A phenylalanine stood out on a largely hydrophobic helix of the target, a DUF3221 domain-containing protein from Paenibacillus, and a 77-residue minibinder was modelled against it. All structures and effects on binding here came from computation, not experiment.

Target sequence: MKQSGTGERVLKKIIAAWLFMCMLTACTGPTSGGGDITILDKQLIGSTYWIVAEKTHSKEEGPVKIKVDNENTWNLLEVGRTYLSTYSYKSLDKGAKLLSVRHINEGQSATK

Starting binder: GPYHLENLAGFGSENEARNFIRNIAENGDEEAARQGRQALKIFEDLLEIAKGDKPFEQRLAAATLQQLIRVLKAKYA

The two are predicted to dock like this:
Amino acid sequence: MKQSGTGERVLKKIIAAWLFMCMLTACTGPTSGGGDITILDKQLIGSTYWIVAEKTHSKEEGPVKIKVDNENTWNLLEVGRTYLSTYSYKSLDKGAKLLSVRHINEGQSATK
Amino acid sequence: GPYHLENLAGFGSENEARNFIRNIAENGDEEAARQGRQALKIFEDLLEIAKGDKPFEQRLAAATLQQLIRVLKAKYA
């Protein structure tokens, strides 16, 4: 009996990935973002706390400005450190709002 | 060895890319979390193919992984 399933399974997975990507790009943009961010600057403008952050894995997109509603959170963030974050926005040129931030999990290591 | 895995659209390792996707799945809003979970499954499937022993399939999976990460960064980063 002829075995023809291996290549077919791989092609189905590749096609599923491309269909998923098409679905993601066809809809309106997200109201949330996230990932590793590196703090470039902290700013207090009027009574509003801001950070300027670089997306560690998307540096070509330039820095983003993120509002931090919690003063204690803003005080504890350190310029030069990288954090795992989520934030929301309607338009990044008008700034984003920090939803969560946490230290990078130190248990992560390169695959051996 | 693994084709292009160490340069997954700016990530230094597969674990770093996985953690980016997992963060979307666990800490995003309802729609983002659903899509992040689906993306994670697709990521693992493609990674398995890229680590396989068939050069054409490795190249195709690696290229698809690169594009998947780029799309997710554009949407969720």

That phenylalanine, target F20, lay among binder Q38, A39, I42 and L68. Binder helices 2 and 3 followed the target helix from V10 to L24, while binder F11, N23 and Y76 met a second surface at target H57, L84 and G34. Each candidate carried replacements in the binder and was compared with the parent, the best design up to then.

With E to D at position 48 and A to E at position 74, predicted binding persisted about unchanged. Binder E48 in helix 2 had only grazed target K13, and D48 made no lasting contact, nor did either residue at position 74 in helix 3. The binder shifted on the target, and the parent was retained.

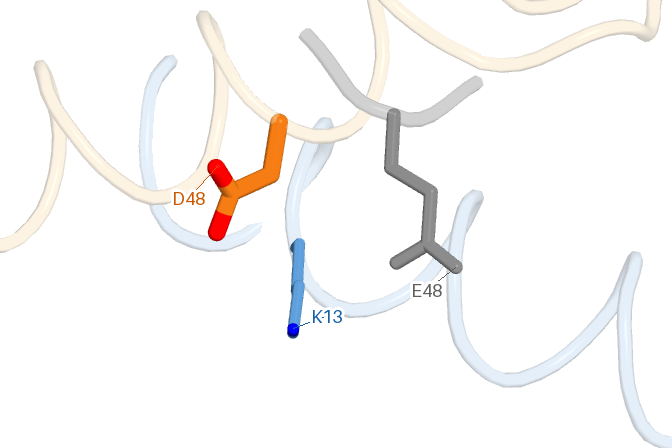
E to D at position 48 near target K13, with the old side chain gray, the new one orange and the target residue blue. Here and below, any dashes link polar atoms that lie close in one sampled model; the discussion ignores those that don't recur across predictions.

E to N at position 14, I to Y at position 49 and L to W at position 60 drew a computed verdict of a large loss. Binder E14 had no steady contact, but I49 had rested on target V10 and K13, and L60 on target I14. The candidate could not be placed reliably, perhaps because the larger rings crowded the target helix.

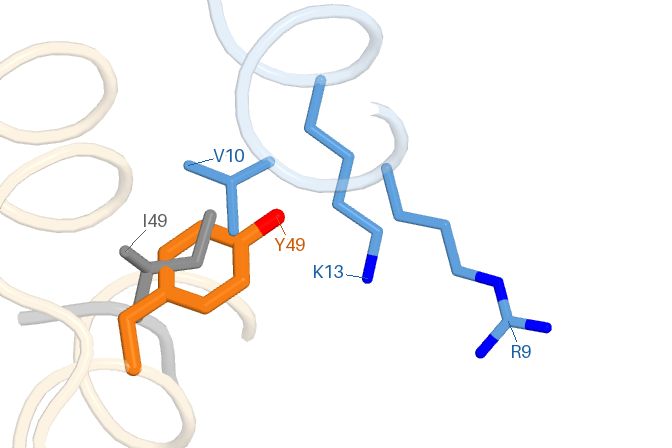
I to Y at position 49, overlaid on the parent's pose, with target R9, V10 and K13.

The change of A to R at position 74 and Y to L at position 76 was predicted to be neutral for binding. In a shifted pose, R74 brushed target T25, and L76 lay against target L24, whereas Y76 had shared a backbone hydrogen bond with target G34. Binder L46 gained target A17 and binder K75 left target L24, apparently an even trade. Neither replacement was kept.

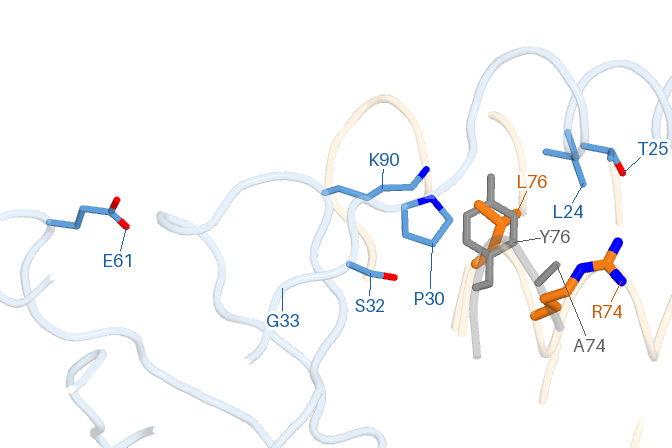
Y to L at position 76 and A to R at position 74, with target L24, T25 and neighbours.

Upon replacement of Q to R at position 35 and Y to F at position 76, the modelled complex formed more readily. Q35 in helix 2 had touched target L24, and the longer arginine reached M23 as well. F76 kept the backbone bond to target G34 and took over from binder K75 against target L24, while binder I24 gained target G34. Better cover of these nonpolar side chains may have helped, though neither replacement was tested alone. Both were carried forward.

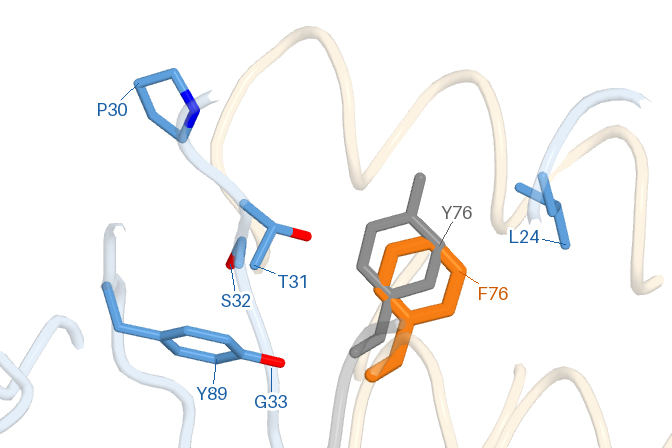
Y to F at position 76, with target L24, P30 to G33 and Y89.

With I to K at position 42 and E to G at position 57, the predicted association seemed to deteriorate. K42 kept isoleucine's contacts with target A17 and F20 and added A16, but brought a charge to a nonpolar patch. G57, lacking the side chain that had leaned on target V10, only skimmed V10 and I14, and glycine may also have loosened helix 3. Binder F11, F20 and N23 lost their packing on the second surface.

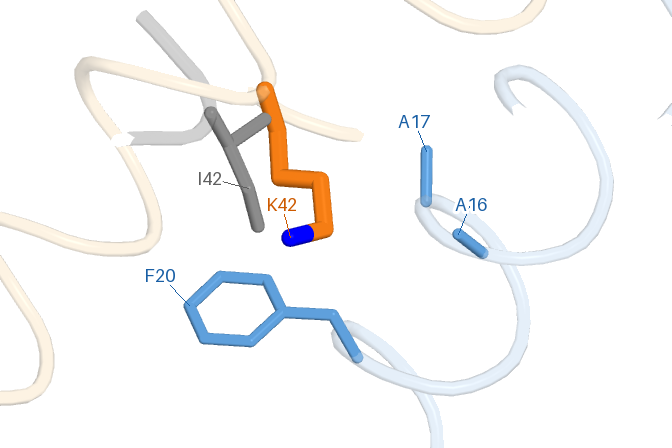
I to K at position 42, with target A16, A17 and F20.

Carrying K to A at position 75, the candidate was expected to bind more weakly than the parent. The backbone of K75 had hydrogen-bonded to target Y89, whereas A75 scarcely reached target S32. The binder moved, and its F11, F20 and N23 came away from target H57, G34 and L84. Alanine has the same backbone, so the lysine side chain may have supported the pose indirectly.

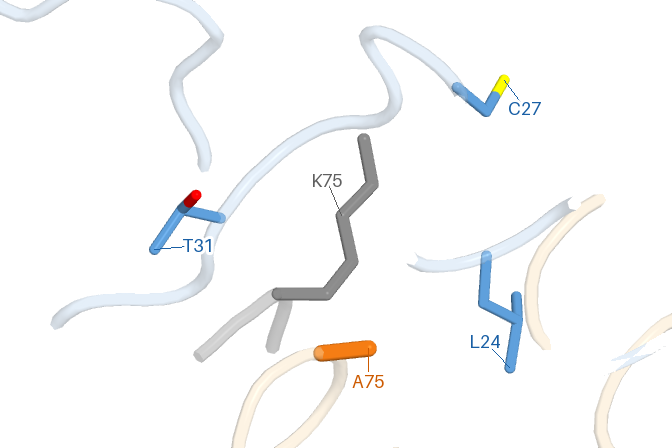
K to A at position 75, with target L24, C27 and T31.

For the candidate with F to Q at position 11 and I to Y at position 24, computed binding deteriorated. Binder F11, in a loop, had lain against target H57, and I24 in helix 1 against target G33 and G34. Neither new residue held a contact, and in the altered pose binder N23 lost target L84 and S85. This surface may prefer the less polar originals.

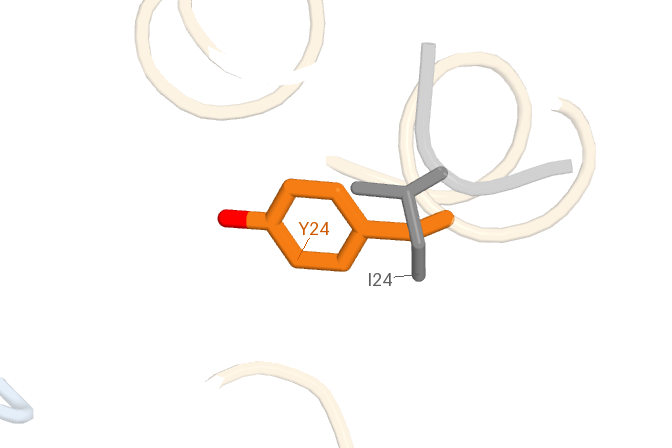
I to Y at position 24, with the parent overlaid on the new pose and no target residue near enough to draw.

For L to F at position 68, the predicted verdict was a gain. Both side chains sat in helix 3 against target F20 and M21, but the ring plausibly fitted these aromatic and sulfur-bearing neighbours more fully. Elsewhere, binder D45 formed a salt bridge with target K13, and binder D29 and K75 hydrogen-bonded to target S32 and the L24 backbone, although some packing on target L24 and G34 was lost. This candidate became the parent.

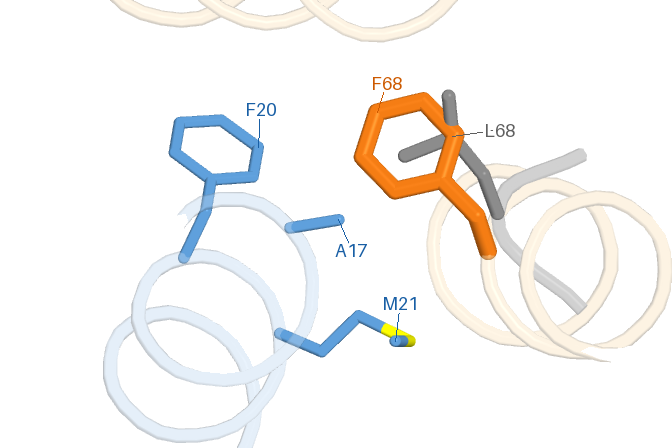
L to F at position 68, with target A17, F20 and M21.

The combination of F to W at position 68, K to N at position 73 and F to I at position 76 was computed to be strongly destabilizing for binding. In the parent, F68 had met target F20 and M21, K73 had hydrogen-bonded to the target H57 backbone, and F76 had covered target P30 and G33. No dependable pose emerged, so the cause stayed open: tryptophan may have been too large, asparagine too short or isoleucine a poor substitute for a flat ring.

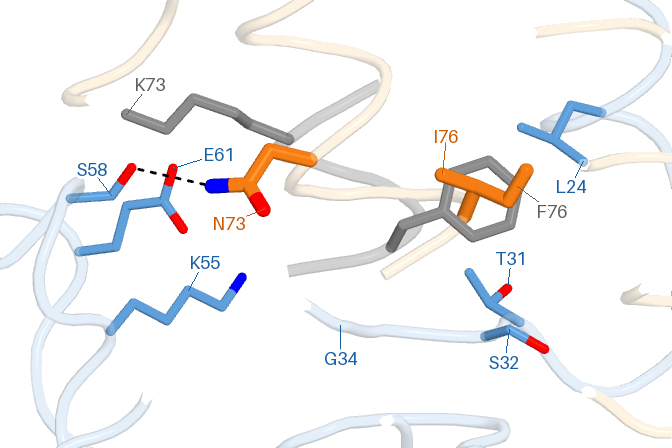
F to I at position 76 and K to N at position 73, with target residues including L24, G34, K55 and S58.

Upon replacement of F to Y at position 11, A to L at position 39 and D to E at position 45, the complex was predicted to form far less readily. Binder F11 had touched target H57, A39 had sat against target F20, and D45 had paired with target K13. The candidate found no convincing placement. Leucine may have lacked room beside the target ring, but its effect was not isolated.

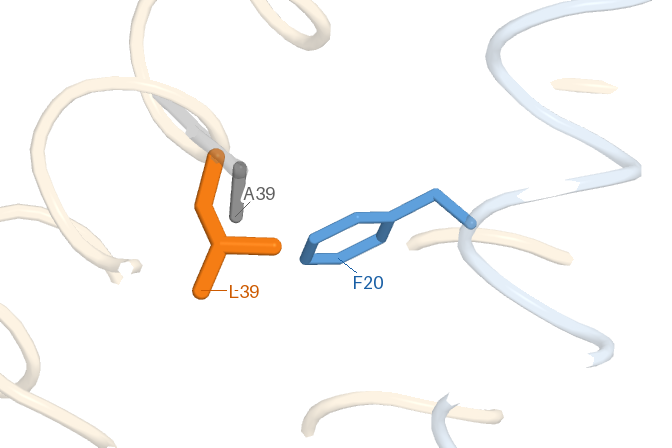
A to L at position 39, overlaid on the parent's pose, with target F20.

With A to L at position 39 and L to F at position 60, the modelled association seemed to deteriorate sharply. These positions had faced target F20 and I14, and again the new pose was uncertain. Leucine at 39 and an aromatic ring at 60 had now each appeared in two large losses, suggesting little spare room without showing which mattered more.

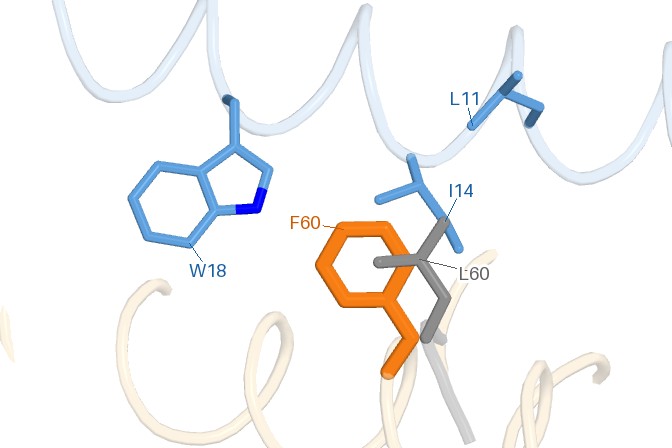
L to F at position 60, with target L11, I14 and W18.

Carrying I to M at position 42, the candidate was expected to bind much like the parent. Methionine stayed on target F20 but gave up target A17, which binder F68 picked up. One hydrophobic side chain apparently served as well as the other, and the parent stood.

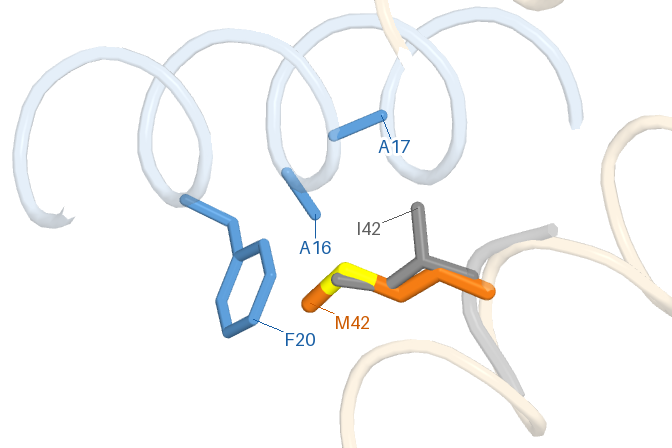
I to M at position 42, with target A16, A17 and F20.

For Q to K at position 38, L to M at position 60 and F to L at position 68, predicted binding deteriorated. K38 still met target F20, and L68 target F20 and M21, but M60 hardly reached target I14. The bonds from binder D29 to target S32 and binder D45 to target K13 vanished, as did the contact of binder R35 with target M23. Both bonds had arrived with F68, so its reversal probably contributed.

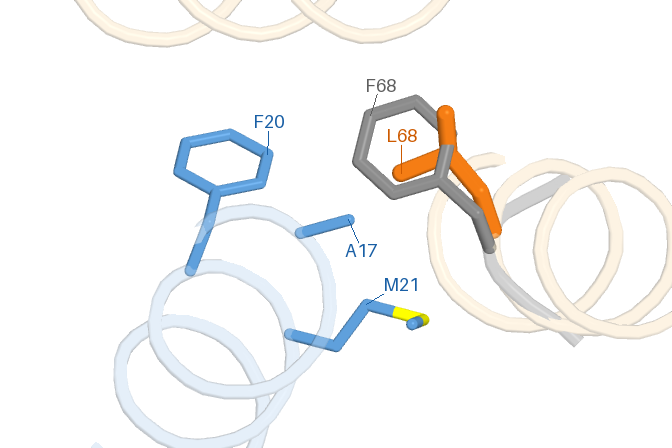
F to L at position 68, with target A17, F20 and M21.

A to V at position 17, I to M at position 42 and L to A at position 60 together gave a computed gain. Binder position 17 in helix 1 had no steady contact before or after. M42 traded target A17 for A16 while keeping F20, and A60 largely withdrew from target I14. Binder F68 gained target A17, and F76 regained target L24. Methionine alone had been neutral, which pointed to the other replacements or the combination; less bulk at 60 may have let the helices settle. All three were kept.

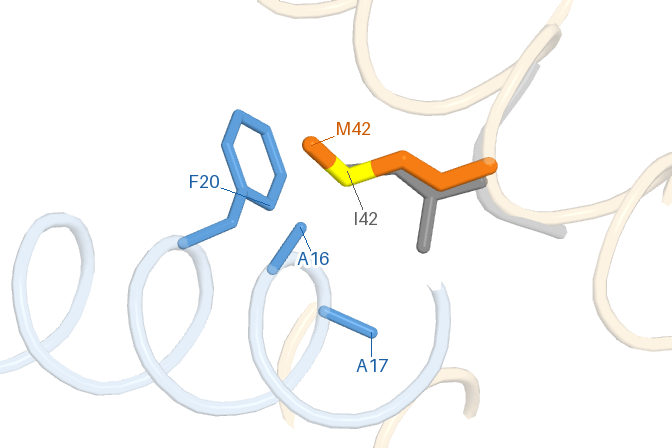
I to M at position 42, beside target A16, A17 and F20.

The change of F to R at position 20 was predicted to destabilize binding greatly. The binder's own F20, in helix 1, had only brushed target G34 and G35, whereas arginine hydrogen-bonded to target S58. Other hydrogen bonds appeared too, but binder F11, I24 and N27 lost their packing against target H57, G34 and T86. The new polar contacts apparently could not repay that loss.

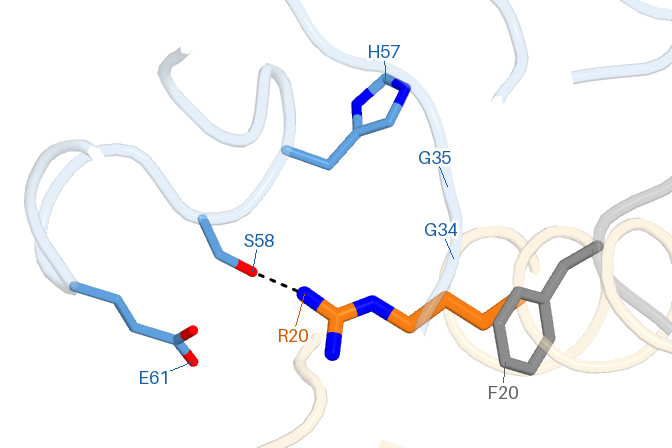
F to R at binder position 20, with target G34, G35, H57, S58 and E61.

Upon replacement of L to F at position 72 and A to S at position 77, the modelled complex formed more readily. Position 72 in helix 3 stayed at the fringe of target F20 and L24. The terminal A77 had made only glancing contacts, while S77 hydrogen-bonded to target K55 through its backbone and to target S58 through its hydroxyl. Binder F20 gained target G35 and binder R35 gained target F20, though binder I24 left target G33. The serine offered the more visible explanation, but the two were not separated, and both were kept.

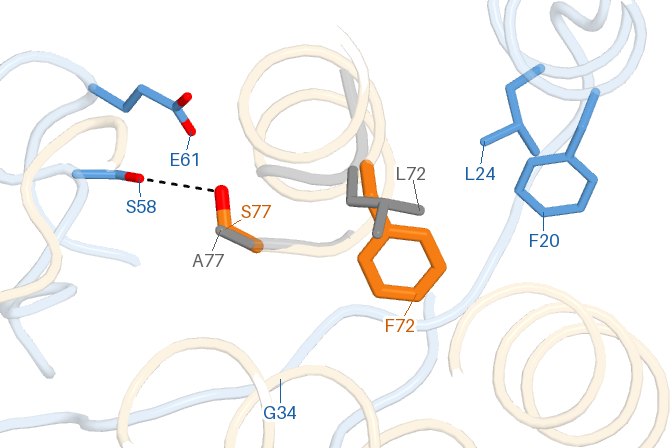
A to S at position 77 and L to F at position 72, with target F20, L24, G34, S58 and E61.

That candidate was the best overall, with a confidently modelled interface and far better predicted binding than the start.

Final binder: GPYHLENLAGFGSENEVRNFIRNIAENGDEEAARRGRQALKMFEDLLEIAKGDKPFEQRAAAATLQQFIRVFKAKFS

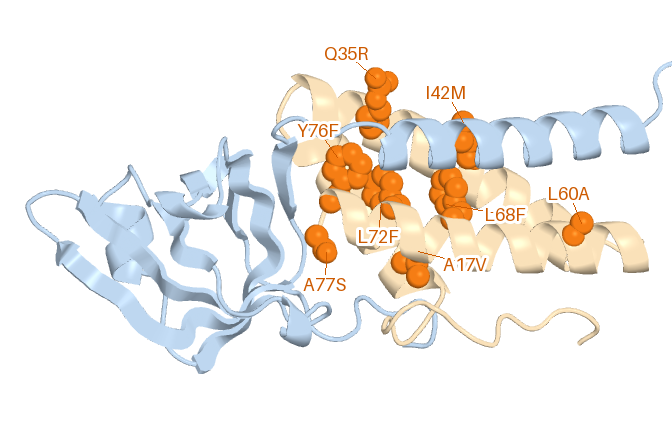
The whole final complex, with the target pale blue, the binder pale orange and side chains that differ from the start as orange spheres.

The predictions favored a close, mostly hydrophobic fit around target F20, M21 and L24. On the binder, this meant phenylalanine at 68, the only replacement to improve predicted binding alone, with alanine at 39, isoleucine or methionine at 42, and the jointly introduced R35 and F76. Further along the target helix, binder D45 paired with target K13, binder I49 covered target V10, and binder T64 hydrogen-bonded to target W18. On the second surface, the favored binder kept nonpolar F11, F20 and I24, with hydrogen bonds from N23, D29, K73, K75 and S77.

The predictions argued most directly against arginine at binder position 20 and alanine at 75. Less certainly, because they came in combinations, they disfavored extra bulk at 39, aromatic rings at 49 or 60, a charge at 42 and tryptophan at 68. Overall, they favored adding hydrogen bonds only where the packing on both surfaces was largely preserved.